# Mutating an antibody Fv against Streptococcus pyogenes ribonuclease 3

The target was the RNase III domain of ribonuclease 3 from Streptococcus pyogenes (residues unprefixed): MKQLEELLSTSFDIQFNDLTLLETAFTHTSYANEHRLLNVSHNERLEFLGDAVLQLIISEYLFAKYPKKTEGDMSKLRSMIVREESLAGFSRFCSFDAYIKLGKGEEKSGGRRRDTILGDLFEAFLGALLLDKG

The starting Fv (heavy chain H:, light chain L:, each numbered sequentially) was: VH: QVQLQESGPGLVKPSQTLSLTCSFSGFSVNSDRNNVGWIRQPSGKGLEWLAHIFLFDIKAYNPSLKSRLTISKDTSKNQVSLKITSVTAADTAVYFCAHSKRNYSEFEYWGQGTLVTVSS VL: DIQMTQSTSSLSASVGDRVTITCRASQSVRYKLNWYQQKPGKAVKLLIYYLSYLQSGVPSRFSGSGSGTDYTLTISSLQQEDFATYFCQQNLPFRWTFGQGTKLEIK

In silico complex, binder last:
């Protein structure tokens, strides 16, 4: 947790006001299921919120960058940017993959390298960031 | 198969701008999973990362050199360029370009390198 | 900056030996650690990525491991073609740094 806070501060200039949001974003349901007595929240609701944040951010970016592209062209490009493989790449680029909490079974099956988990993680982070910063 | 080839001037005078080009085959610099970086190696010394260009023209530079570095891509030529301003003898090195596909910073494929000598 | 230190600049070994090359980081890089092989006149070759995963085409005698701030590349039975210089690299963003290299020489 402290190393993740340092990464966000030094590499991205991000300091969370509510660290429970950050912790929740980095908690996979497999970890929560294996640690039910800890009663920890997992990141799936933050992922849901983060999907909307991502769509908005990318749409605004494309609108500003490509004033002469059609809506159809921009929609196609947006879908390529926000696909699961691309989002997993962003997680790896930010090194978020190193800090997600996974259950032991998920870890053994290679979950830390799985595109679905890492894509969801990126969206959950954006959801947490929205709630923390508004 | 992915292949990279560096092209550079060989010899550059001090205070001038060094320009390098990396040409590719087997991938497109516009692909959402391909990025290109530049690394150099002074004679008998270790490797030093210089700069990287990613999807959407996102760029990262070695902080100790960033005021002198410019990385850019030309998608029509499938090339990436690096410029280093105000060169000195300390910039004499073999310059490599390298490609990363999966994790953006694993230099999976490298060019053979091009020697650049900075001399009066 | 995360400093990567390969304290041994040169290492002598014989064909068939088990060889360990070490790399120390100024702070933990967890899984974001790669190993490269460099031979004169040849392109640099990625051997190990994500701490312990073997790049395609790399022989199984190579392995990577680490914990805390200490990371190792192991060659289980050294072959003639393995005499080269080996570099570790950390890839936490955005200040990717290399160790200074360990040259593996014929004893």
């Amino acid at each position: 947790m402290k190393q993740l806070e340092e990464l966000l501060s030094t590499s991205f200039d991000i300091q969370f006001n509510d660290l429970t949001l950050l912790e929740t974003a980095f908690t996979h349901t497999s970890y929560a299921n294996e640690h039910r007595l800890l009663n920890v929240s997992h990141n799936e609701r933050l992922e849901f919120l983060g999907d909307a944040v991502l769509q908005l951010i990318i749409s605004e970016y494309l609108f500003a960058k490509y004033p002469k592209k059609t809506e159809g062209d921009m929609s196609k490009l947006r879908s390529m940017i926000v696909r699961e493989e691309s989002l997993a790449g962003f997680s790896r680029f930010c090194s978020f993959d190193a800090y997600i909490k996974l259950g032991k079974g998920e870890e053994k099956s290679g979950g830390r390298r799985r595109d679905t988990i890492l894509g969801d993680l990126f969206e959950a982070f954006l959801g947490a960031l929205l709630l923390d910063k508004g | 198969q992915v292949q990279l080839q560096e092209s550079g001037p060989g010899l550059v005078k001090p205070s001038q701008t060094l320009s390098l080009t990396c040409s590719f085959s087997g991938f497109s610099v516009n692909s959402d999973r391909n990025n290109v970086g530049w690394i150099r190696q002074p004679s008998g010394k270790g490797l030093e990362w210089l700069a990287h260009i990613f999807l959407f023209d996102i760029k990262a530079y070695n902080p100790s050199l960033k005021s002198r570095l410019t990385i850019s891509k030309d998608t029509s030529k499938n090339q990436v360029s690096l410029k280093i301003t105000s060169v000195t003898a300390a910039d004499t090195a073999v310059y490599f370009c390298a490609h990363s596909k999966r994790n953006y910073s694993e230099f999976e494929y490298w060019g053979q390198g091009t020697l650049v000598t900075v001399s009066s | 900056d995360i400093q990567m230190t390969q304290s041994t600049s040169s290492l002598s070994a014989s064909v068939g030996d088990r060889v360990t090359i070490t790399c120390r980081a100024s702070q933990s890089v967890r899984y974001k650690l790669n190993w490269y092989q460099q031979k004169p006149g040849k392109a640099v070759k990625l051997l190990i990525y994500y701490l312990s995963y073997l790049q395609s085409g790399v022989p199984s005698r190579f392995s990577g491991s680490g914990s805390g701030t200490d990371y190792t590349l192991t060659i289980s039975s050294l072959q003639q073609e393995d005499f080269a210089t080996y570099f570790c690299q950390q890839n936490l963003p955005f200040r990717w740094t290399f160790g200074q290299g360990t040259k593996l020489e014929i004893k």

All structures and outcomes here were computed rather than measured, so read every effect on binding as a prediction.

## Round 1: H:F56L + L:Y31W

H:F56L + L:Y31W ranked about level with the starting design, which remained the incumbent. In CDR-H2, leucine kept the phenylalanine's contact with target I81 and also reached Y61. In CDR-L1, tryptophan lay against A98 and R112 as the tyrosine had. Both replacements apparently supplied enough nonpolar surface to do the same job.

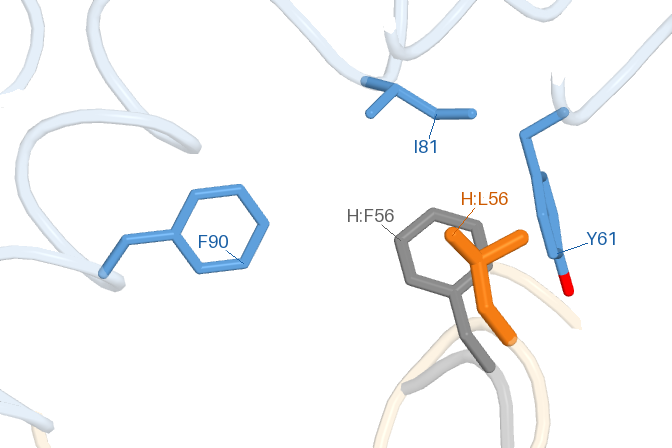
H:F56L beside target Y61, I81 and F90, with the old side chain gray, the new one orange and target residues blue. The close-ups each come from a single predicted structure, whose polar contacts are dashed; the description keeps to bonds found in a majority of the models.

## Round 2: L:K32Y

L:K32Y was predicted to bind far worse and was dropped. This CDR-L1 lysine had formed a salt bridge with D97, hydrogen-bonded to the R92 backbone and rested on S95. The mutant could not be placed reliably on the target, so I can only infer that the starting interface depended on those polar anchors.

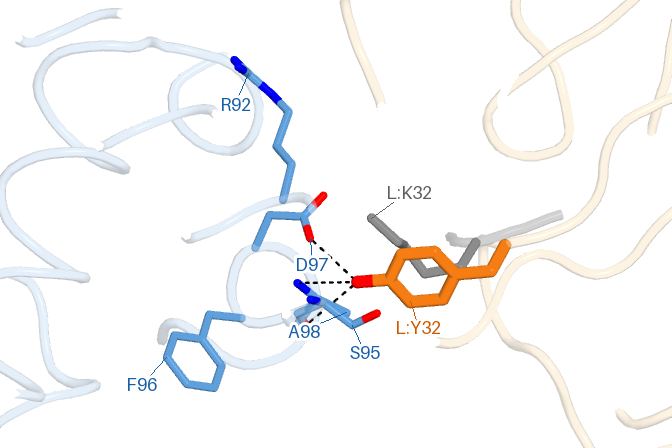
L:K32Y among target R92, S95, D97 and A98.

## Round 3: L:K32L

With L:K32L, the design ranked far worse, and the lysine stayed. Again no trustworthy complex emerged. Since leucine is smaller than tyrosine, bulk alone seemed a poor explanation. More likely the charged tip was needed, at least with the surrounding loops as they then were.

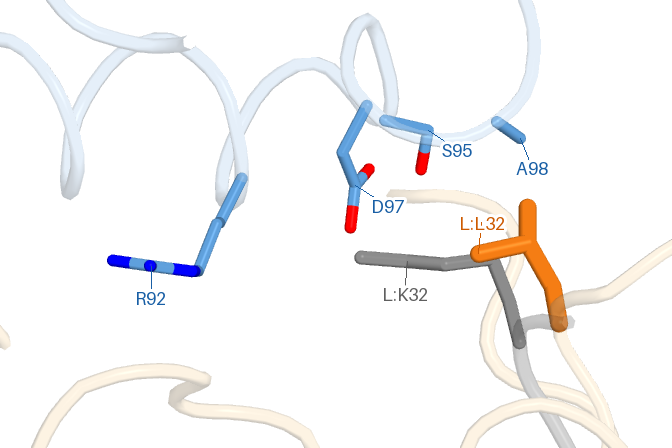
L:K32L with target R92, S95, D97 and A98.

## Round 4: L:P93L + L:F94S

L:P93L + L:F94S outperformed the incumbent in silico by a wide margin and replaced it. In CDR-L3, the proline had contacted L7, F12, C94 and S95, with a backbone hydrogen bond to S11, while the phenylalanine had covered S11, F12 and F93. Leucine retained only L7, and serine found no lasting partner.

The gain may have come from next door, where L:N91 and L:L92 both formed backbone hydrogen bonds to S95. Removing a rigid proline and a bulky ring plausibly let the loop settle differently, though neither mutation can take the credit alone.

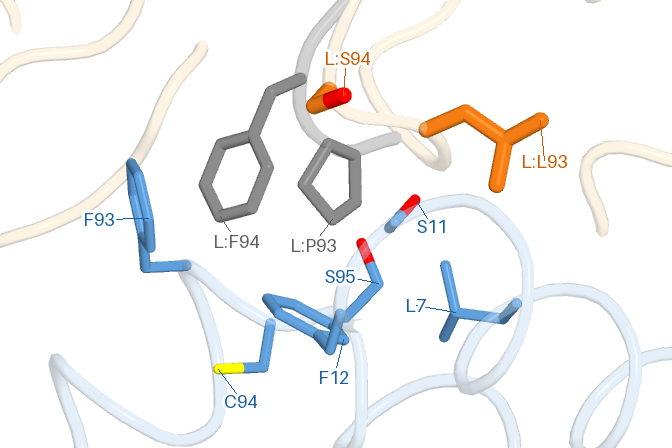
L:P93L + L:F94S facing target L7, S11, F12, F93, C94 and S95.

## Round 5: H:F54Y

H:F54Y left predicted binding essentially unchanged and was not kept. The CDR-H2 ring stayed on F93, and the tyrosine added a hydrogen bond to the G89 backbone. Meanwhile H:R33 lost its salt bridge with E85, so one polar interaction may simply have been traded for another.

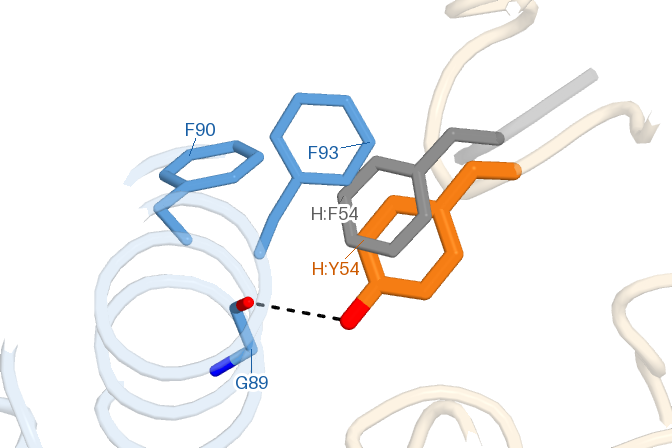
H:F54Y near target G89, F90 and F93.

## Round 6: L:Q27K + L:Y31R

The pair L:Q27K + L:Y31R underperformed in silico and was discarded. L:27 was peripheral, only grazing E6 as lysine. L:Y31 had leaned on R112, whereas arginine held on to nothing, and L:K32 lost its hydrogen bond to the R92 backbone. A positive charge probably suits the neighborhood of R112 less than a ring does, but the mutations were not separated.

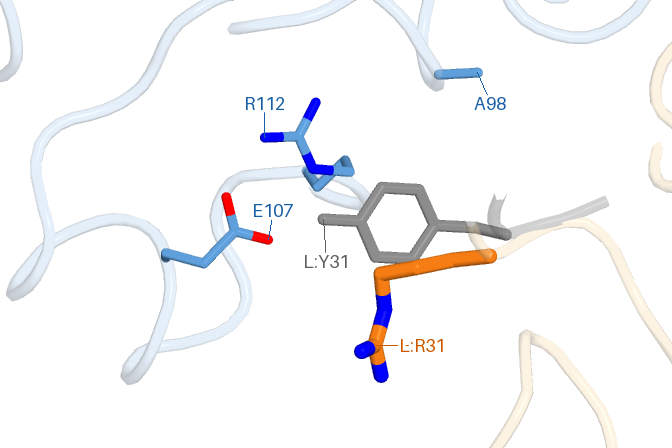
L:Y31R alongside target A98, E107 and R112.

## Round 7: H:Y104H

The ranking hardly moved with H:Y104H, so the incumbent stood. This CDR-H3 tyrosine had both lain against R92 and hydrogen-bonded to it. Histidine preserved the packing without the bond, suggesting that the hydroxyl contributed little.

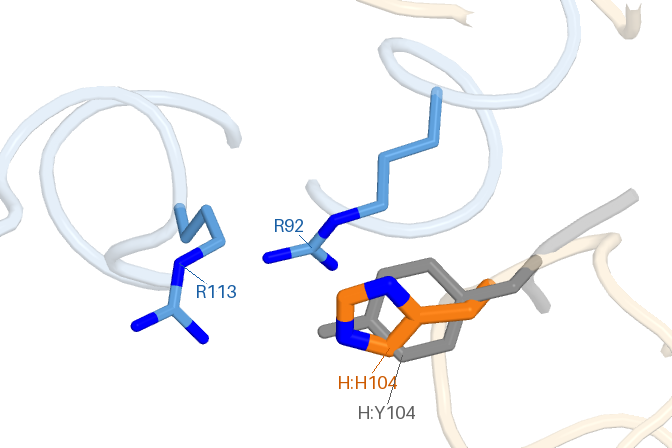
H:Y104H next to target R92 and R113.

## Round 8: H:I58L

H:I58L was predicted to bind about as well as the incumbent and was not adopted. Isoleucine had only brushed F90 and F93 from CDR-H2, while leucine sat properly against F93. Losses in CDR-L3, including the backbone bond from L:N91 to S95, may have offset that closer fit.

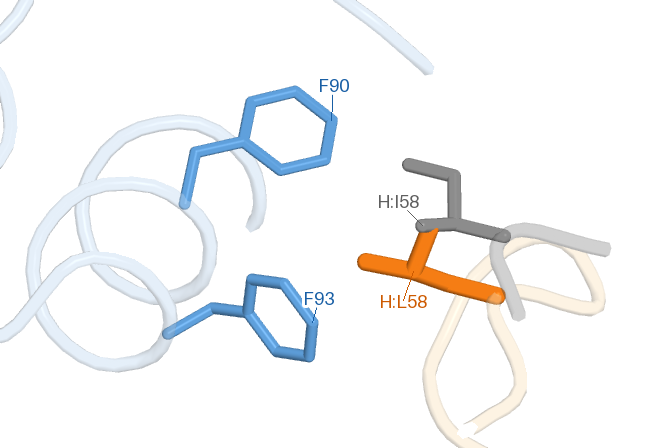
H:I58L opposite target F90 and F93.

## Round 9: H:S105Q + L:K32L

H:S105Q + L:K32L ranked better and became the incumbent. The CDR-H3 serine had made no persistent contact, but the longer glutamine reached R92. Leucine at L:32 gave up the D97 salt bridge and the bond to the R92 backbone while staying against S95 and A98. CDR-H2 also gained contacts with S86, G89 and F93.

The same leucine had been very costly in round 3. It now had both the altered CDR-L3 and H:Q105 for company, and either may have made the lysine dispensable. That does not show that leucine was itself an improvement.

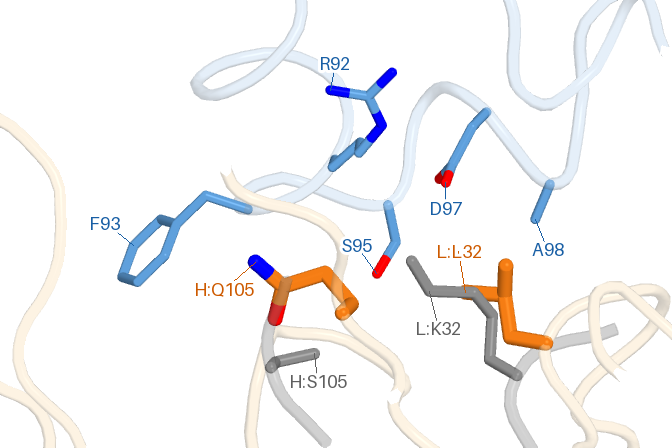
L:K32L and H:S105Q around target R92, F93, S95, D97 and A98.

## Round 10: H:H52V + L:Y49E

Predicted binding was worse for H:H52V + L:Y49E, and both were dropped. H:52 did not engage the target in either form. At framework position L:49, glutamate kept the tyrosine's contact with R113 and added a salt bridge. Against that, H:R102 lost its bridge to D115, and H:L55 and H:I58 came off G89 and F93. The valine may have disturbed CDR-H2 indirectly, or the extra charge may have upset existing pairings.

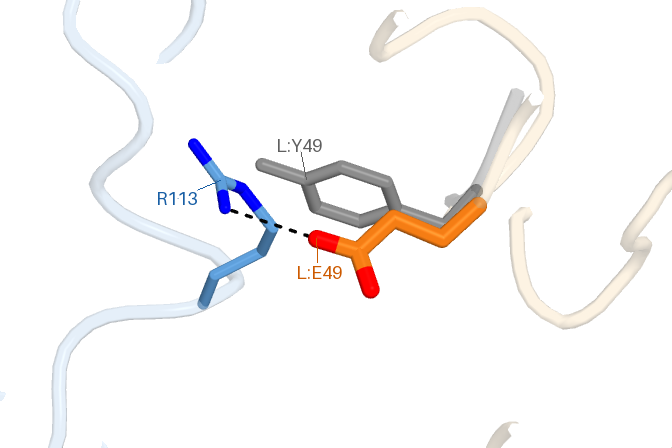
L:Y49E beside target R113.

## Round 11: H:E106D + L:Y53S

H:E106D + L:Y53S roughly matched the incumbent in silico and did not displace it. The shorter acid in CDR-H3 still paired with R113. In CDR-L2, serine abandoned the tyrosine's hydrogen bonds to E107 and the R112 backbone, along with its packing against E107, G110 and R112. A new salt bridge between H:D32 and R83 may have compensated, but the contacts do not readily explain the tie.

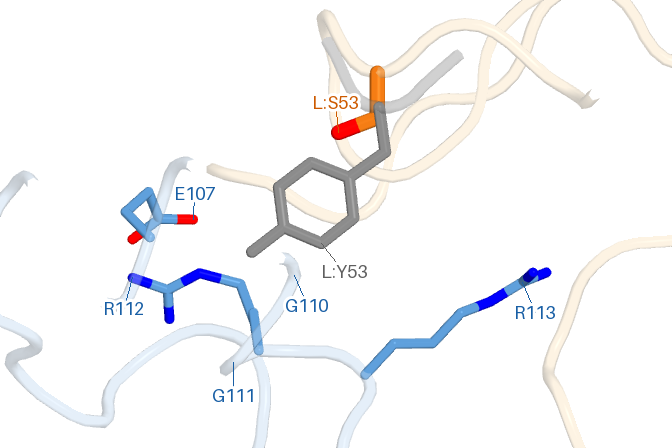
L:Y53S near target E107, G110, R112 and R113.

## Round 12: L:R30Q + L:Y53S

Combining L:R30Q + L:Y53S gave about the same rank, and neither was kept. The CDR-L1 arginine had spanned Q3, A98 and Y99 and bonded to the A98 backbone. Glutamine held Y99 and hydrogen-bonded to Q3 instead. Serine again lost the tyrosine's contacts, while L:Y31 picked up E107 and L:Y50 bonded to the R112 backbone. Neighboring tyrosines seemed able to cover for L:Y53.

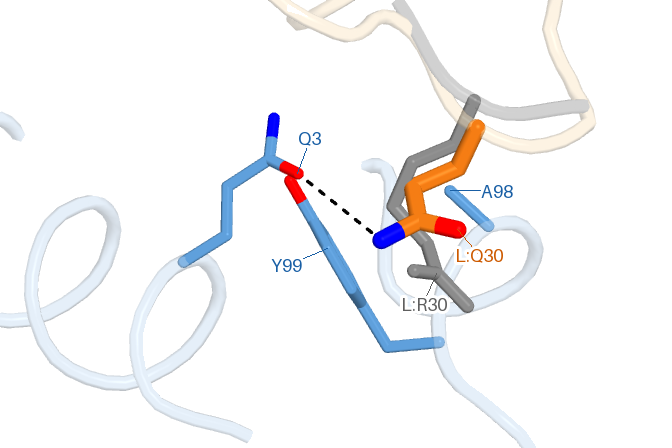
L:R30Q with target Q3, A98 and Y99.

## Round 13: H:E106D

On its own, H:E106D probably ranked worse, so glutamate stayed. The salt bridge to R113 survived, and in CDR-L3, L:L93 lost C94 while L:S94 gained a bond to the F93 backbone. Glutamate's extra reach may help, but the contacts offer no clear explanation.

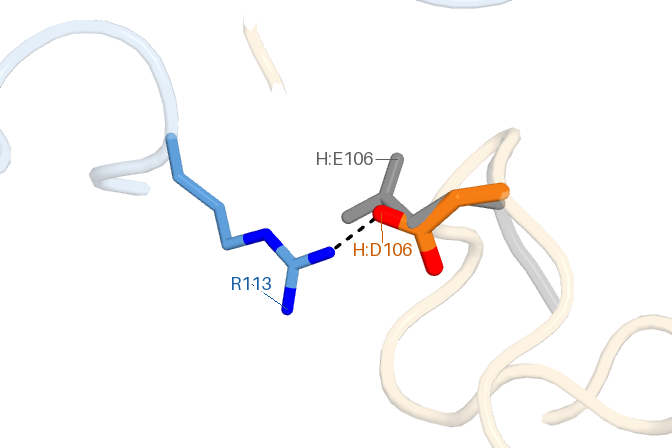
H:E106D facing target R113.

## Round 14: H:R33K + H:L55W

H:R33K + H:L55W was predicted to bind worse and was set aside. In CDR-H1, lysine reproduced the arginine's salt bridge with E85 and its proximity to the like-charged R83. The larger change was in CDR-H2, where leucine had fitted against G89 and F90 but tryptophan merely skimmed S86. H:F56 also lost I81 and S86. I suspect the indole was too large to lie close to this helix, though it was not tested alone.

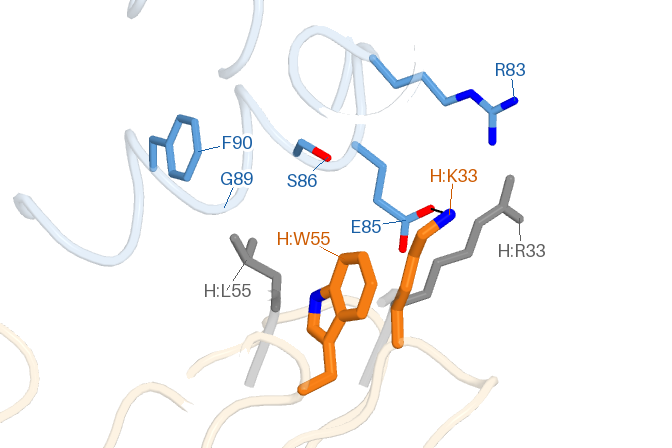
H:R33K + H:L55W along target R83, E85, S86, G89 and F90.

## Round 15: L:L32T

L:L32T slightly underperformed in silico, leaving leucine in place. Leucine had covered S95 and A98, whereas the shorter, more polar threonine scarcely reached A98. L:Y53 also lost its hydrogen bonds to E107. In this background, the position appeared to offer a modest reward for aliphatic reach.

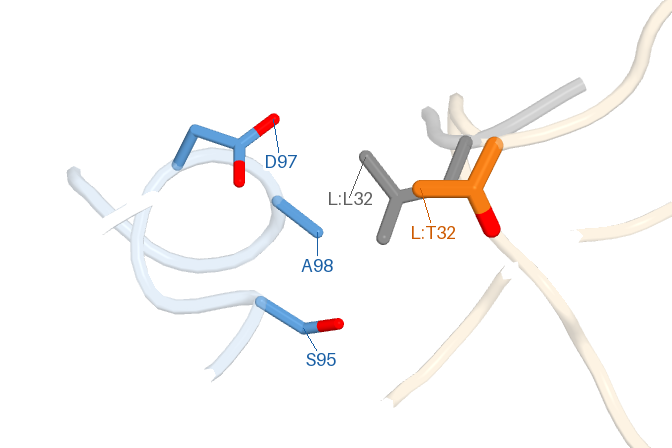
L:L32T near target S95, D97 and A98.

## Round 16: L:L92Q

L:L92Q ranked slightly better and was carried forward as the incumbent. The CDR-L3 leucine had rested on S95, while glutamine made only glancing contact with Q3, S95 and Y99, and L:L93 lost S11. An amide may suit these polar neighbors, but no firm new contact accounts for the small gain.

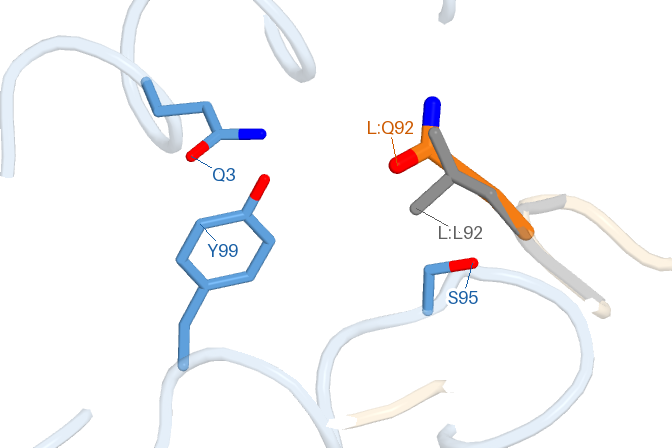
L:L92Q among target Q3, S95 and Y99.

## Round 17: H:I58L + L:Y31A

The design carrying H:I58L + L:Y31A ranked worse and was discarded. At H:58, the contact shifted from F93 to F90. At L:31, alanine lost the ring's packing against A98 and kept only a trace of that with R112. Because H:I58L had been neutral in an earlier background, the missing ring was the likelier cause. That reading also fits the tolerated tryptophan in round 1 and the setback with arginine in round 6.

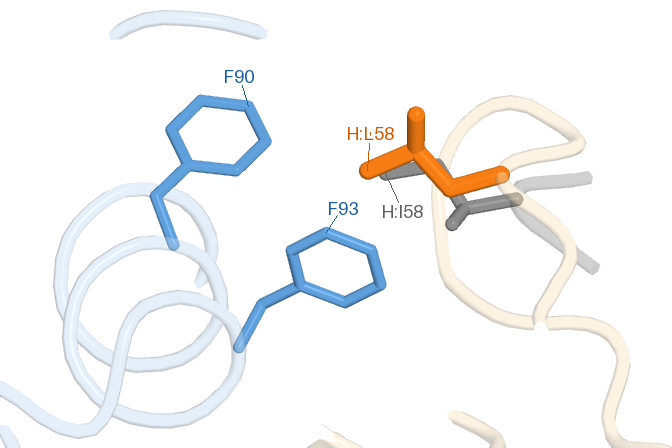
H:I58L beside target F90 and F93.

## Round 18: H:F54I + L:N91H

In silico, H:F54I + L:N91H underperformed the incumbent, which was retained. Isoleucine still met F93, and histidine, like asparagine, only grazed S95. Elsewhere H:L55 left G89, and both H:R102 and H:Q105 lost interactions with R92. A branched side chain may match F93 less well than phenylalanine or tyrosine does, but the histidine could equally have shifted the loops.

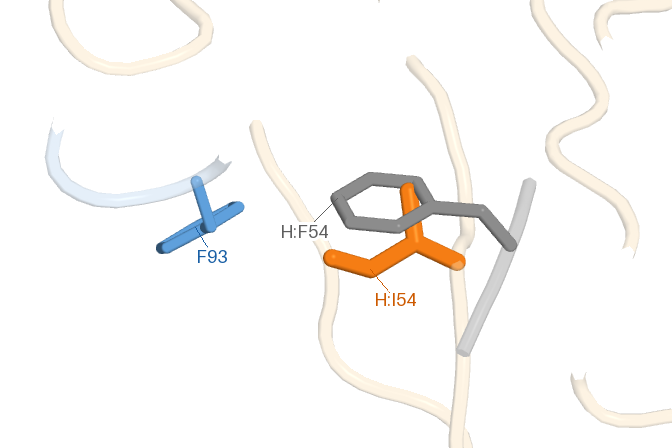
H:F54I against target F93.

## Round 19: H:R33Y

H:R33Y was predicted to bind much like the incumbent and was not taken up. Arginine had bridged to E85 at the price of sitting near R83. Tyrosine shed both the attraction and the repulsion, lay against E85 and S86, and hydrogen-bonded to S86. H:R102 took over the pairing with E85, which may explain why the charge at H:33 was expendable.

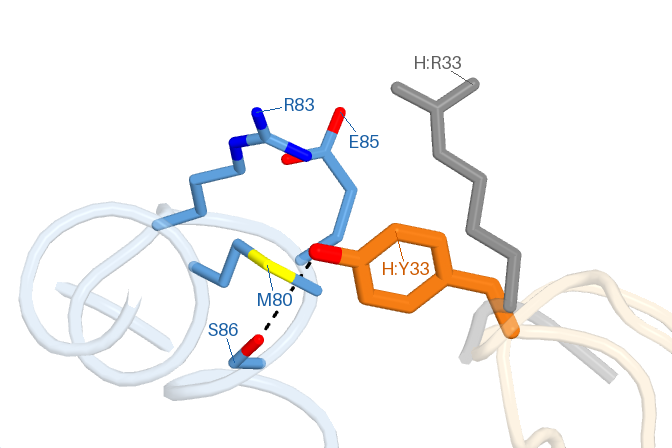
H:R33Y with target M80, R83, E85 and S86.

## The final design: H:S105Q + L:K32L + L:L92Q + L:P93L + L:F94S

The best design was the incumbent from round 16, which ranked far better than the start and had a confidently modeled interface.

Its sequence was: VH: QVQLQESGPGLVKPSQTLSLTCSFSGFSVNSDRNNVGWIRQPSGKGLEWLAHIFLFDIKAYNPSLKSRLTISKDTSKNQVSLKITSVTAADTAVYFCAHSKRNYQEFEYWGQGTLVTVSS VL: DIQMTQSTSSLSASVGDRVTITCRASQSVRYLLNWYQQKPGKAVKLLIYYLSYLQSGVPSRFSGSGSGTDYTLTISSLQQEDFATYFCQQNQLSRWTFGQGTKLEIK

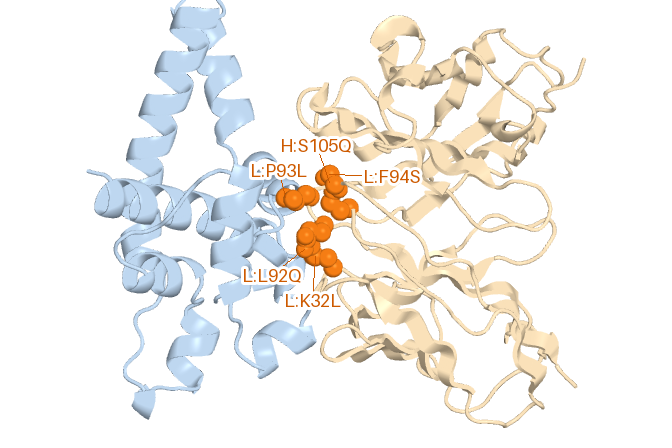
The whole final complex, with the target pale blue, the binder pale orange and side chains that differ from the start as orange spheres.

## What the predictions favored

Along the target surface from I81 to F93, the predictions favored a hydrophobic CDR-H2: a ring at H:54 against F93, leucine at H:55 over G89 and F90, and nonpolar side chains at H:56 and H:58. CDR-H3 met R92 with a ring at H:104 and glutamine at H:105, and paired R113 with H:E106 and H:E108.

In the light chain, the preference was for an aromatic at L:31 against A98 and R112, with L:Y50, never varied, bonding to D97. The largest gain came with leucine and serine together at L:93 and L:94, accompanied by backbone bonding to S95, and glutamine at L:92 added a little. L:32 depended on context: only lysine served in the starting design, while leucine worked once CDR-L3 and H:105 had changed. H:33, L:30 and L:53 tolerated substitution despite their polar contacts.

The predictions argued against removing the lysine at L:32 without support elsewhere. On the weaker evidence of paired mutations, they also disfavored losing the ring at L:31 or H:54, putting tryptophan at H:55, and counting on an extra salt bridge to R113 when hydrophobic packing was lost alongside it.